Q: What chemical problem does this site on Pantoea DNA polymerase V pose for a nanobody?

A: It sets positively charged arginines beside aromatic and aliphatic side chains, so a binder must cover greasy surface while satisfying polar groups. The structures here, and every verdict on whether binding rises, falls or holds, are computed rather than measured.

Q: The sequences follow, each numbered sequentially, with no antibody numbering scheme.

Target, possibly one domain of the protein: MLRECEKEVAFRNAIRRDAKGRCTVMTVDFVQELAKLNWHFTLKEANRWVEIYICTFRDVSTKEGEERTFQVFSPSGSV

Starting nanobody: QVQLQESGGGLVQAGGSLRLSCAASGNISSFNTAGWYRQAPGKEREFVAGIYSNGDTNYADSVKGRFTISRDNAKNTVYLQMNSLKPEDTAVYYCAVFEYVFDGPFTIYEYWGQGTQVTVSS

The predicted pose of the binder on its target:
């Protein structure tokens, strides 16, 4: 398996559904999943990766800092 | 690709229990998460429970402590054990599985069952 595919695996393994059923990733969980595959990202590096590669997710965090929450977003109101 | 077949719904008295089953067929080896959702008449579909690839689970507040989601990978089946049922739990219950694919853009595929009616009488 290519090393880049492992980052995708980690992202997939970090996905949860919130109380409304929305597809959600918390960066602390993504970093933990990356570490299981020997990818030792900082929160900043993990946030940047999501921003670059996952264009359908939006930062919906309510607090400042590097612990971000990303959630699937559709500008037209559909997913 | 993936077809889901729910069973276990029915009529039950308040305080009773039911176990819902969701059998998956087709190419389910790639799916990462499964969940149960429900829809009561005149209401929006709401999340009930989710189970994830690492074994973690989560629940809507209204069912915590009463419902348990579980998974039998050998049988490709997801379960919802519903205890201490209330009339407010009356709804059509839907099983869902989700496939997260990196094939070019990141894509989410959703597979839904037909639904099974659960009716809780007082």
């Amino acid at each position: 398996m290519l090393r880049e595919c492992e980052k995708e695996v980690a992202f997939r393994n970090a996905i949860r559904r919130d109380a409304k059923g929305r597809c959600t990733v918390m960066t602390v969980d993504f970093v933990q999943e990356l570490a299981k595959l020997n990818w030792h990202f900082t929160l900043k590096e993990a946030n940047r990766w999501v921003e670059i590669y996952i264009c359908t997710f939006r930062d919906v965090s309510t607090k400042e800092g590097e612990e971000r929450t990303f959630q699937v977003f559709s500008p037209s109101g559909s997913v | 690709q993936v077809q889901l077949q729910e069973s276990g719904g029915g009529l039950v008295q308040a305080g009773g229990s039911l176990r819902l089953s969701c059998a998956a067929s087709g190419n389910i080896s790639s799916f990462n998460t499964a969940g149960w959702y429900r829809q009561a008449p005149g209401k929006e579909r709401e999340f009930v429970a989710g189970i994830y690839s690492n074994g973690d689970t989560n629940y809507a507040d209204s069912v915590k402590g009463r419902f348990t989601i579980s998974r039998d990978n050998a049988k490709n089946t997801v379960y919802l054990q519903m205890n201490s049922l209330k009339p407010e739990d009356t709804a059509v219950y839907y099983c869902a599985v989700f496939e997260y694919v990196f094939d070019g853009p990141f894509t989410i595929y959703e597979y839904w069952g037909q639904g099974t009616q659960v009716t809780v009488s007082s």

Is binding predicted to be tighter or looser after T107F?

A: Looser. Neither threonine nor phenylalanine at this CDR3 position keeps steady contact with the target. Elsewhere, binder N54 loses its hydrogen bond to target R16, binder D56 approaches the like-charged target E33, and binder F47 trades packing on target G21 for a backbone hydrogen bond with target A19. The bulky ring may shift the fit indirectly. The start remains the running best.

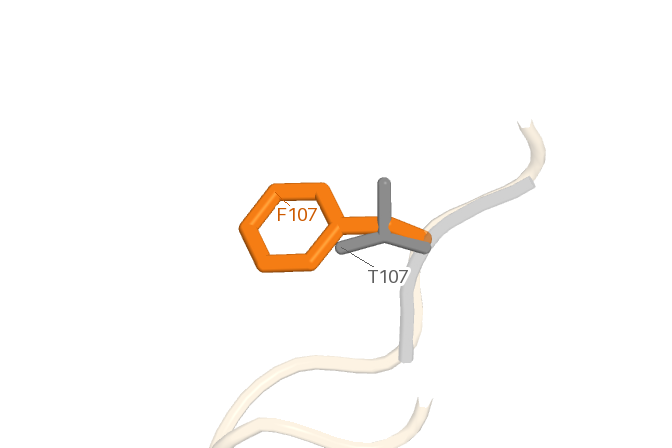
T107F, with no target residue near enough to draw; close-ups show old side chains in gray, new ones in orange and target residues in blue. The close-ups each come from a single predicted structure, whose polar contacts are dashed; a bond that most other predictions lack is treated as absent in the text.

Q: Is predicted binding lower or higher after D56Q+F98Q+Y100D+F102R?

A: Much lower, with no reliable placement on the target. In the start, CDR2's D56 forms a salt bridge with target R16. In CDR3, F98 lies against target R17, Y100 against R12, I15 and C23, and F102 against E8, F11, W49 and I54. Removing that charge and making the rings polar probably costs both attraction and hydrophobic burial, though the blame cannot be divided.

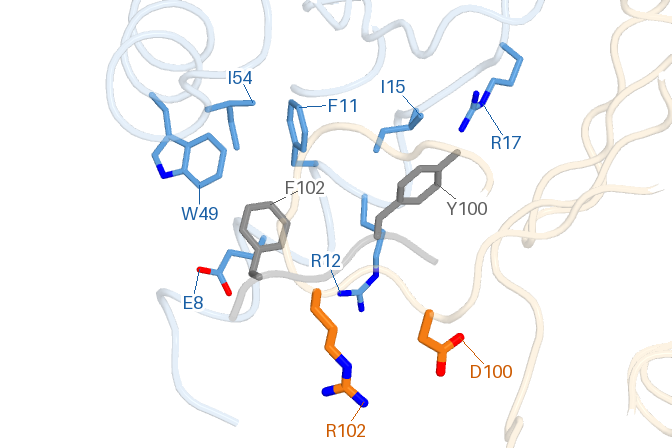
F102R and Y100D overlaid on the earlier pose, near target F11, R12, I15 and W49.

Q: I'm worried Y52F+N54D+D56N+E110S might wreck binding. Should I be?

A: Yes, binding is predicted to worsen sharply, leaving no dependable pose. In CDR2, Y52 rests on target R16 and hydrogen-bonds to the target's R17 backbone, while N54 and D56 engage R16. CDR3's E110 only grazes R17. The candidate removes a hydroxyl and relocates a negative charge, plausibly upsetting this polar network.

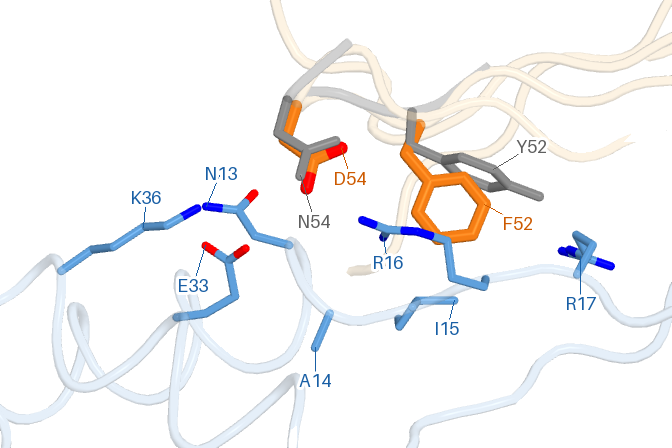
Y52F and N54D overlaid on the earlier pose, near target N13, R16, R17 and E33.

Q: Do the predictions favour or disfavour D56E+I108N?

A: They strongly disfavour it, and the binding pose is uncertain. Glutamate keeps the charge that pairs with target R16 but adds length. Asparagine puts an amide where CDR3's I108 meets target C23. This candidate alone cannot separate their effects.

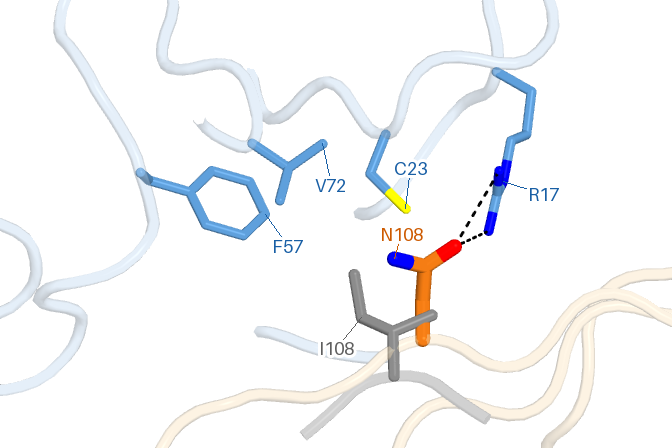
I108N near target R17, C23, F57 and V72.

Q: Classify predicted binding after Y100A+F106Y as increased, decreased or unchanged.

A: Greatly decreased, with no settled pose. Alanine removes the ring covering target R12, I15 and C23. CDR3's F106 nestles among target F11, I15, I54 and F57, where an added hydroxyl may lack a partner. Either replacement could be costly.

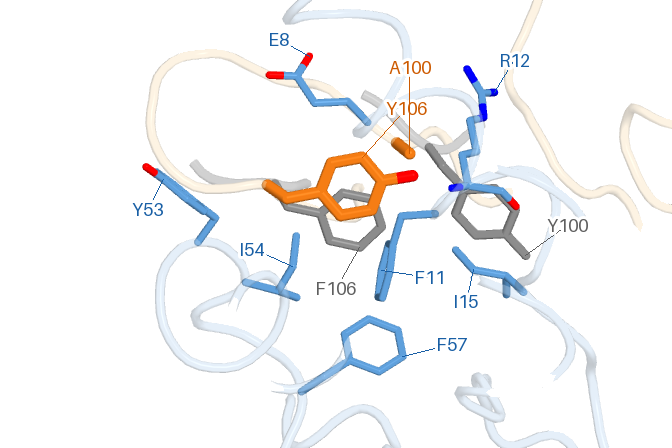
F106Y and Y100A near target F11, R12, I15, I54 and F57.

Q: Is the S53N+D56E candidate predicted to bind more strongly?

A: No, it appears comparable. In CDR2, N53 hydrogen-bonds to target N13 as serine does, and E56 preserves the salt bridge with target R16, although binder N54 loses its bond to R16. Similar chemistry seems to do similar work. The start is still the running best.

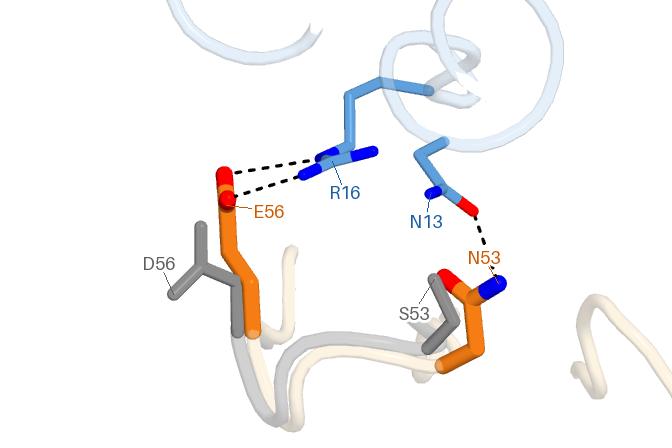
D56E and S53N beside target N13 and R16.

Q: Tighter or looser after T33L+N54D+D56N+V101S?

A: Far looser by prediction, without a trustworthy pose. Binder T33 in CDR1 and V101 in CDR3 have no steady target contacts to lose. N54D+D56N again rearranges the groups facing target R16, making that pair a suspect, though it never appears by itself.

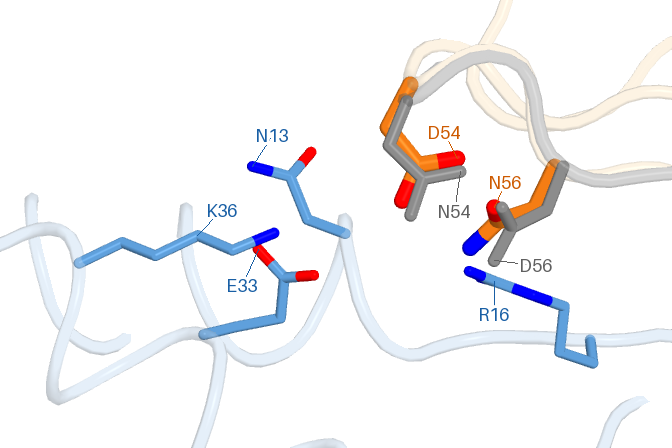
N54D and D56N overlaid on the earlier pose, near target N13, R16, E33 and K36.

Q: Is computed binding lower or higher after Y52W+F98W+Y100A+F102V?

A: Far lower, and the binder finds no clear position. Larger rings replace those against target R16 and R17, while small side chains replace those covering target I15, F11 and W49. Crowding in one region and gaps in the other could both contribute.

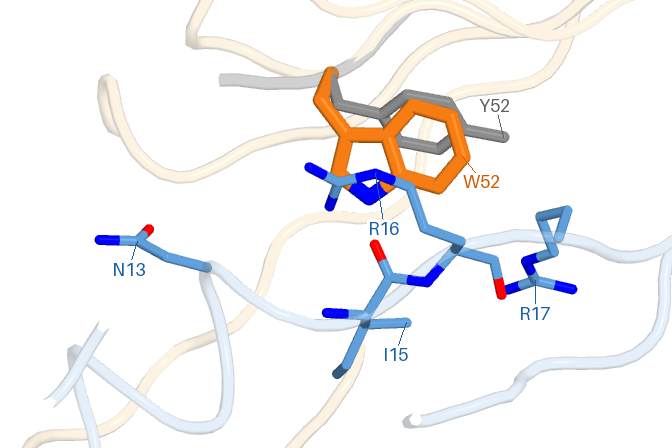
Y52W overlaid on the earlier pose, near target N13, I15, R16 and R17.

Q: Should I worry that I108N alone might wreck binding?

A: Yes, the predicted loss is large, and no pose is convincing. In the starting design, isoleucine's hydrophobic contact with target C23 seems to be something the amide cannot make up for. This replacement could be enough to explain the D56E+I108N result.

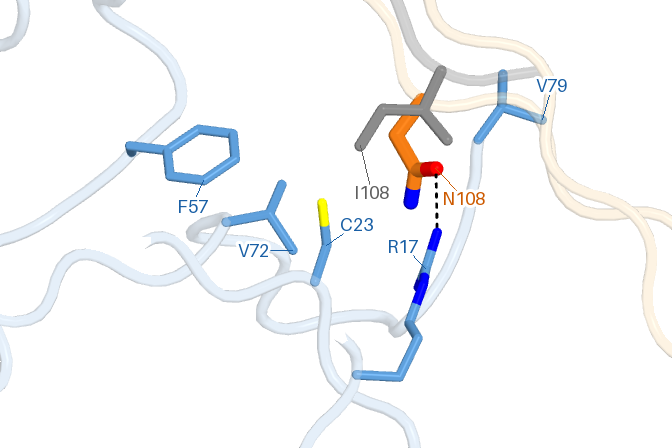
I108N near target R17, C23, F57, V72 and V79.

Q: Does T33S+D56E favour binding or disfavour it?

A: It favours it in the predictions, and becomes the running best. Binder position 33 still has no steady target contact. E56 keeps the salt bridge and now also lies along target R16, despite nearing the negative target E33. Binder Y100 gains a hydrogen bond involving backbone with target R12. Binder S53 and N54 settle against target N13, though S53 loses its hydrogen bond there. Glutamate's reach may help, but S53N+D56E brings no gain, so it cannot take sole credit.

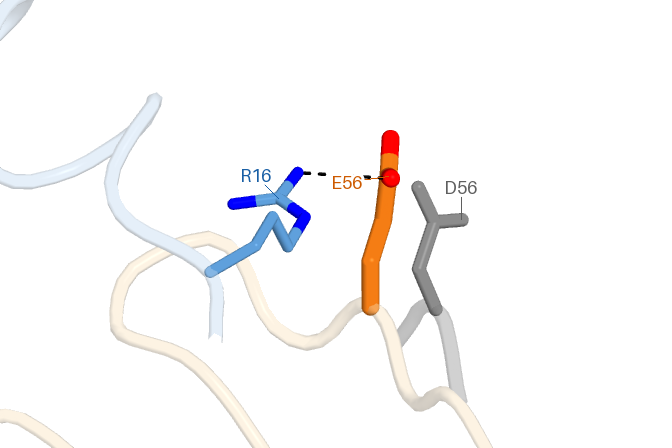
D56E beside target R16.

Q: On that new running best, classify F98S: increased, decreased or unchanged?

A: Predicted binding is greatly decreased, with no reliable pose. Phenylalanine offers target R17 a broad, flat face, which suits arginine's planar charged group and hydrocarbon stem. Serine is probably too small to substitute.

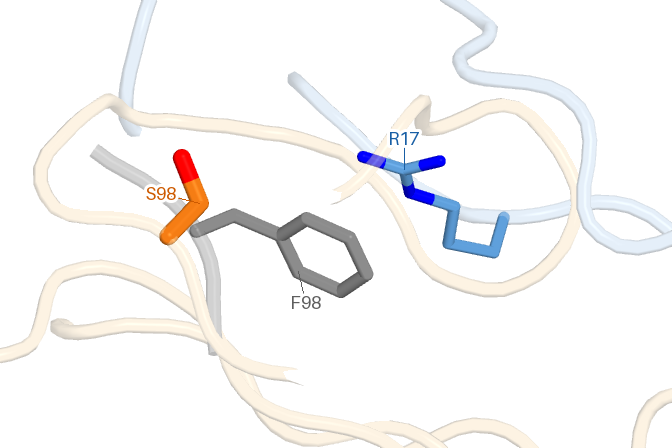
F98S overlaid on the earlier pose, beside target R17.

Q: Is the Y52I+N54H+Y100F+F102L candidate predicted to bind more strongly?

A: No, much more weakly, and its placement is unresolved. It removes the ring against target R16, changes the amide now bonded to target E33, drops the hydroxyl from the ring over target R12 and I15, and shrinks the side chain against target F11 and W49. No replacement can be singled out.

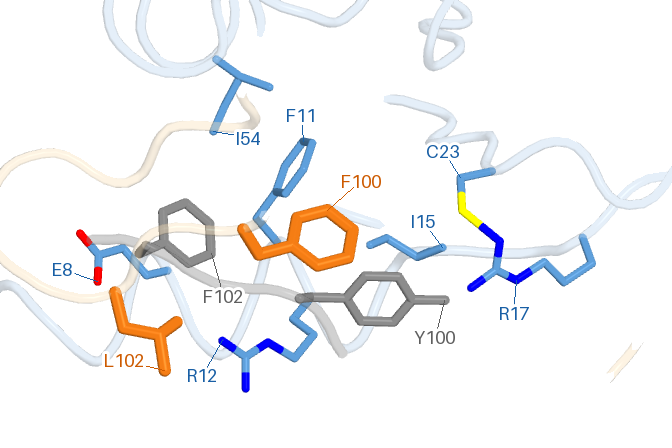
F102L and Y100F near target F11, R12, I15, R17 and I54.

Q: Tighter or looser after S53N+D103S+P105G+I108N?

A: Tighter, as modelled, and all these replacements carry forward. Binder N53 hydrogen-bonds to target N13 and leans on target R12. In CDR3, S103 stays free of steady contact, like the aspartate, and G105 brushes target C55 where proline has no steady contact. N108 gives up isoleucine's packing on target F57 and V72, keeps C23, and gains hydrogen bonds to target R17 and, through backbone, S74. Binder F106 picks up target V72, while binder F47 leaves target R17.

I108N alone is strongly disfavoured in the start, so context matters. Replacing rigid proline with glycine may let the loop bring the amide to its partners, but that is an inference, and the earlier T33S+D56E could also matter.

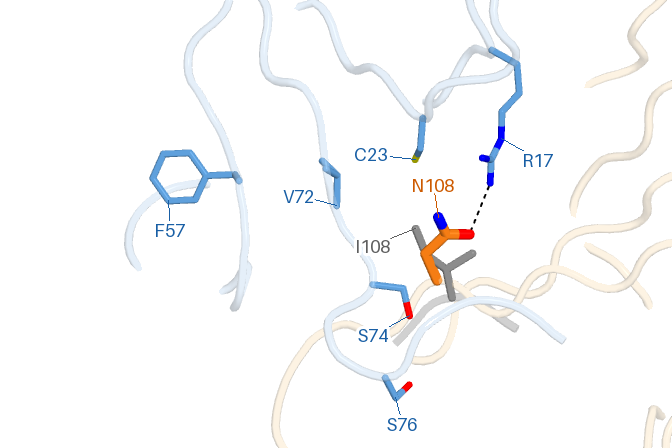
I108N near target R17, C23, F57, V72 and S74.

Q: Is expected binding lower or higher after N53L+F102L+E110I+Y111G?

A: Much lower, with no credible pose. Leucine cannot reproduce N53's hydrogen bond to target N13, and isoleucine cannot keep the salt bridge E110 now makes with target R17. F102L removes the ring against target F11 and W49, while Y111 in CDR3 has no steady contact to lose. Several losses may add up, and the running best stands.

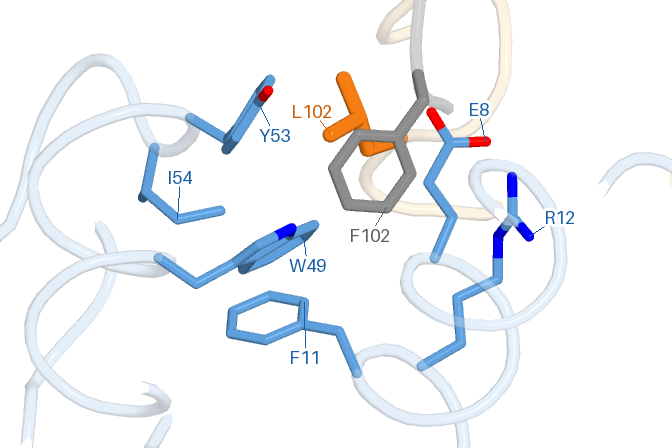
F102L overlaid on the earlier pose, near target E8, F11, R12, W49 and I54.

Q: I'm worried F98Y might wreck binding. Should I be?

A: No, it is predicted to enhance binding, and it joins the running best. Tyrosine rests on target R17 just as phenylalanine does, keeping the ring that F98S removes. No new contact explains the gain.

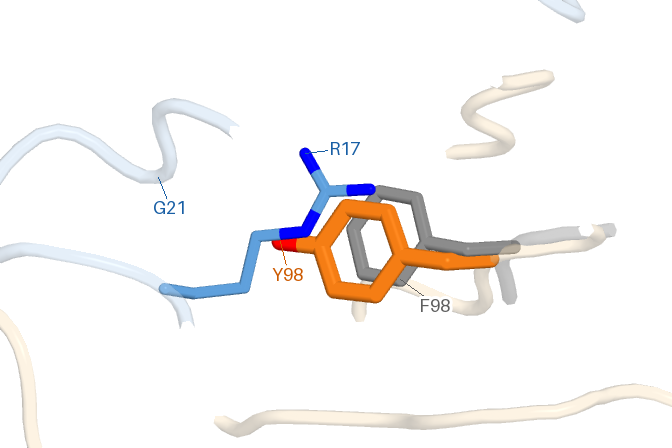
F98Y near target R17 and G21.

Q: Does Y100I favour binding or disfavour it?

A: The prediction strongly disfavours it, leaving the pose in doubt. Y100 covers target R12 and I15, hydrogen-bonds to target R17 and shares a backbone-mediated bond with R12. Isoleucine stays hydrophobic but lacks the flat ring, reach and hydroxyl, so hydrophobicity alone seems insufficient.

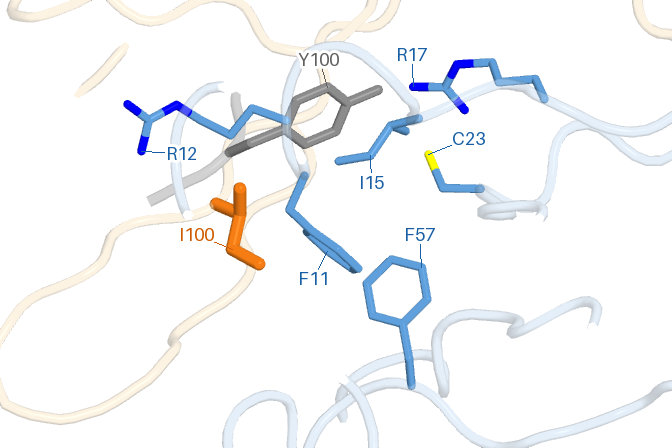
Y100I near target F11, R12, I15, R17 and C23.

Q: Which design is best overall?

A: The one carrying T33S+S53N+D56E+F98Y+D103S+P105G+I108N. It is predicted to bind far better than the start, with a confidently modelled interface.

Final sequence: QVQLQESGGGLVQAGGSLRLSCAASGNISSFNSAGWYRQAPGKEREFVAGIYNNGETNYADSVKGRFTISRDNAKNTVYLQMNSLKPEDTAVYYCAVYEYVFSGGFTNYEYWGQGTQVTVSS

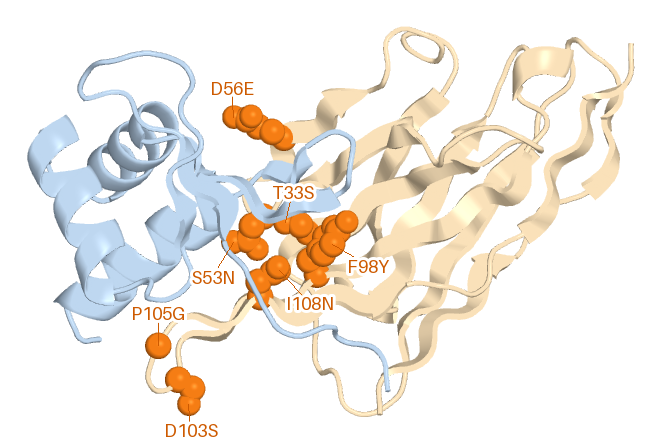
The final complex, with the target pale blue, the binder pale orange and side chains that differ from the start as orange spheres.

Q: What does this target want from a binder?

A: The predictions favour aromatic CDR3 side chains: tyrosine at 98 against target R17, tyrosine at 100 across target R12 and I15, and phenylalanines at 102 and 106 on the hydrophobic patch around target F11 and I54. The evidence is firmest for 98 and 100, since 102 and 106 change only alongside other positions.

Around those rings, they favour polar partners. Binder Y52, N54 and an acidic residue at 56 surround target R16, binder N53 bonds to target N13, and binder N108 and E110 meet target R17. Asparagine at 108 is favoured only with its accompanying replacements.

They argue against removing the rings, stripping or shuffling the charges facing the arginines, and placing phenylalanine at binder position 107, even though the starting residue there has no steady contact with the target.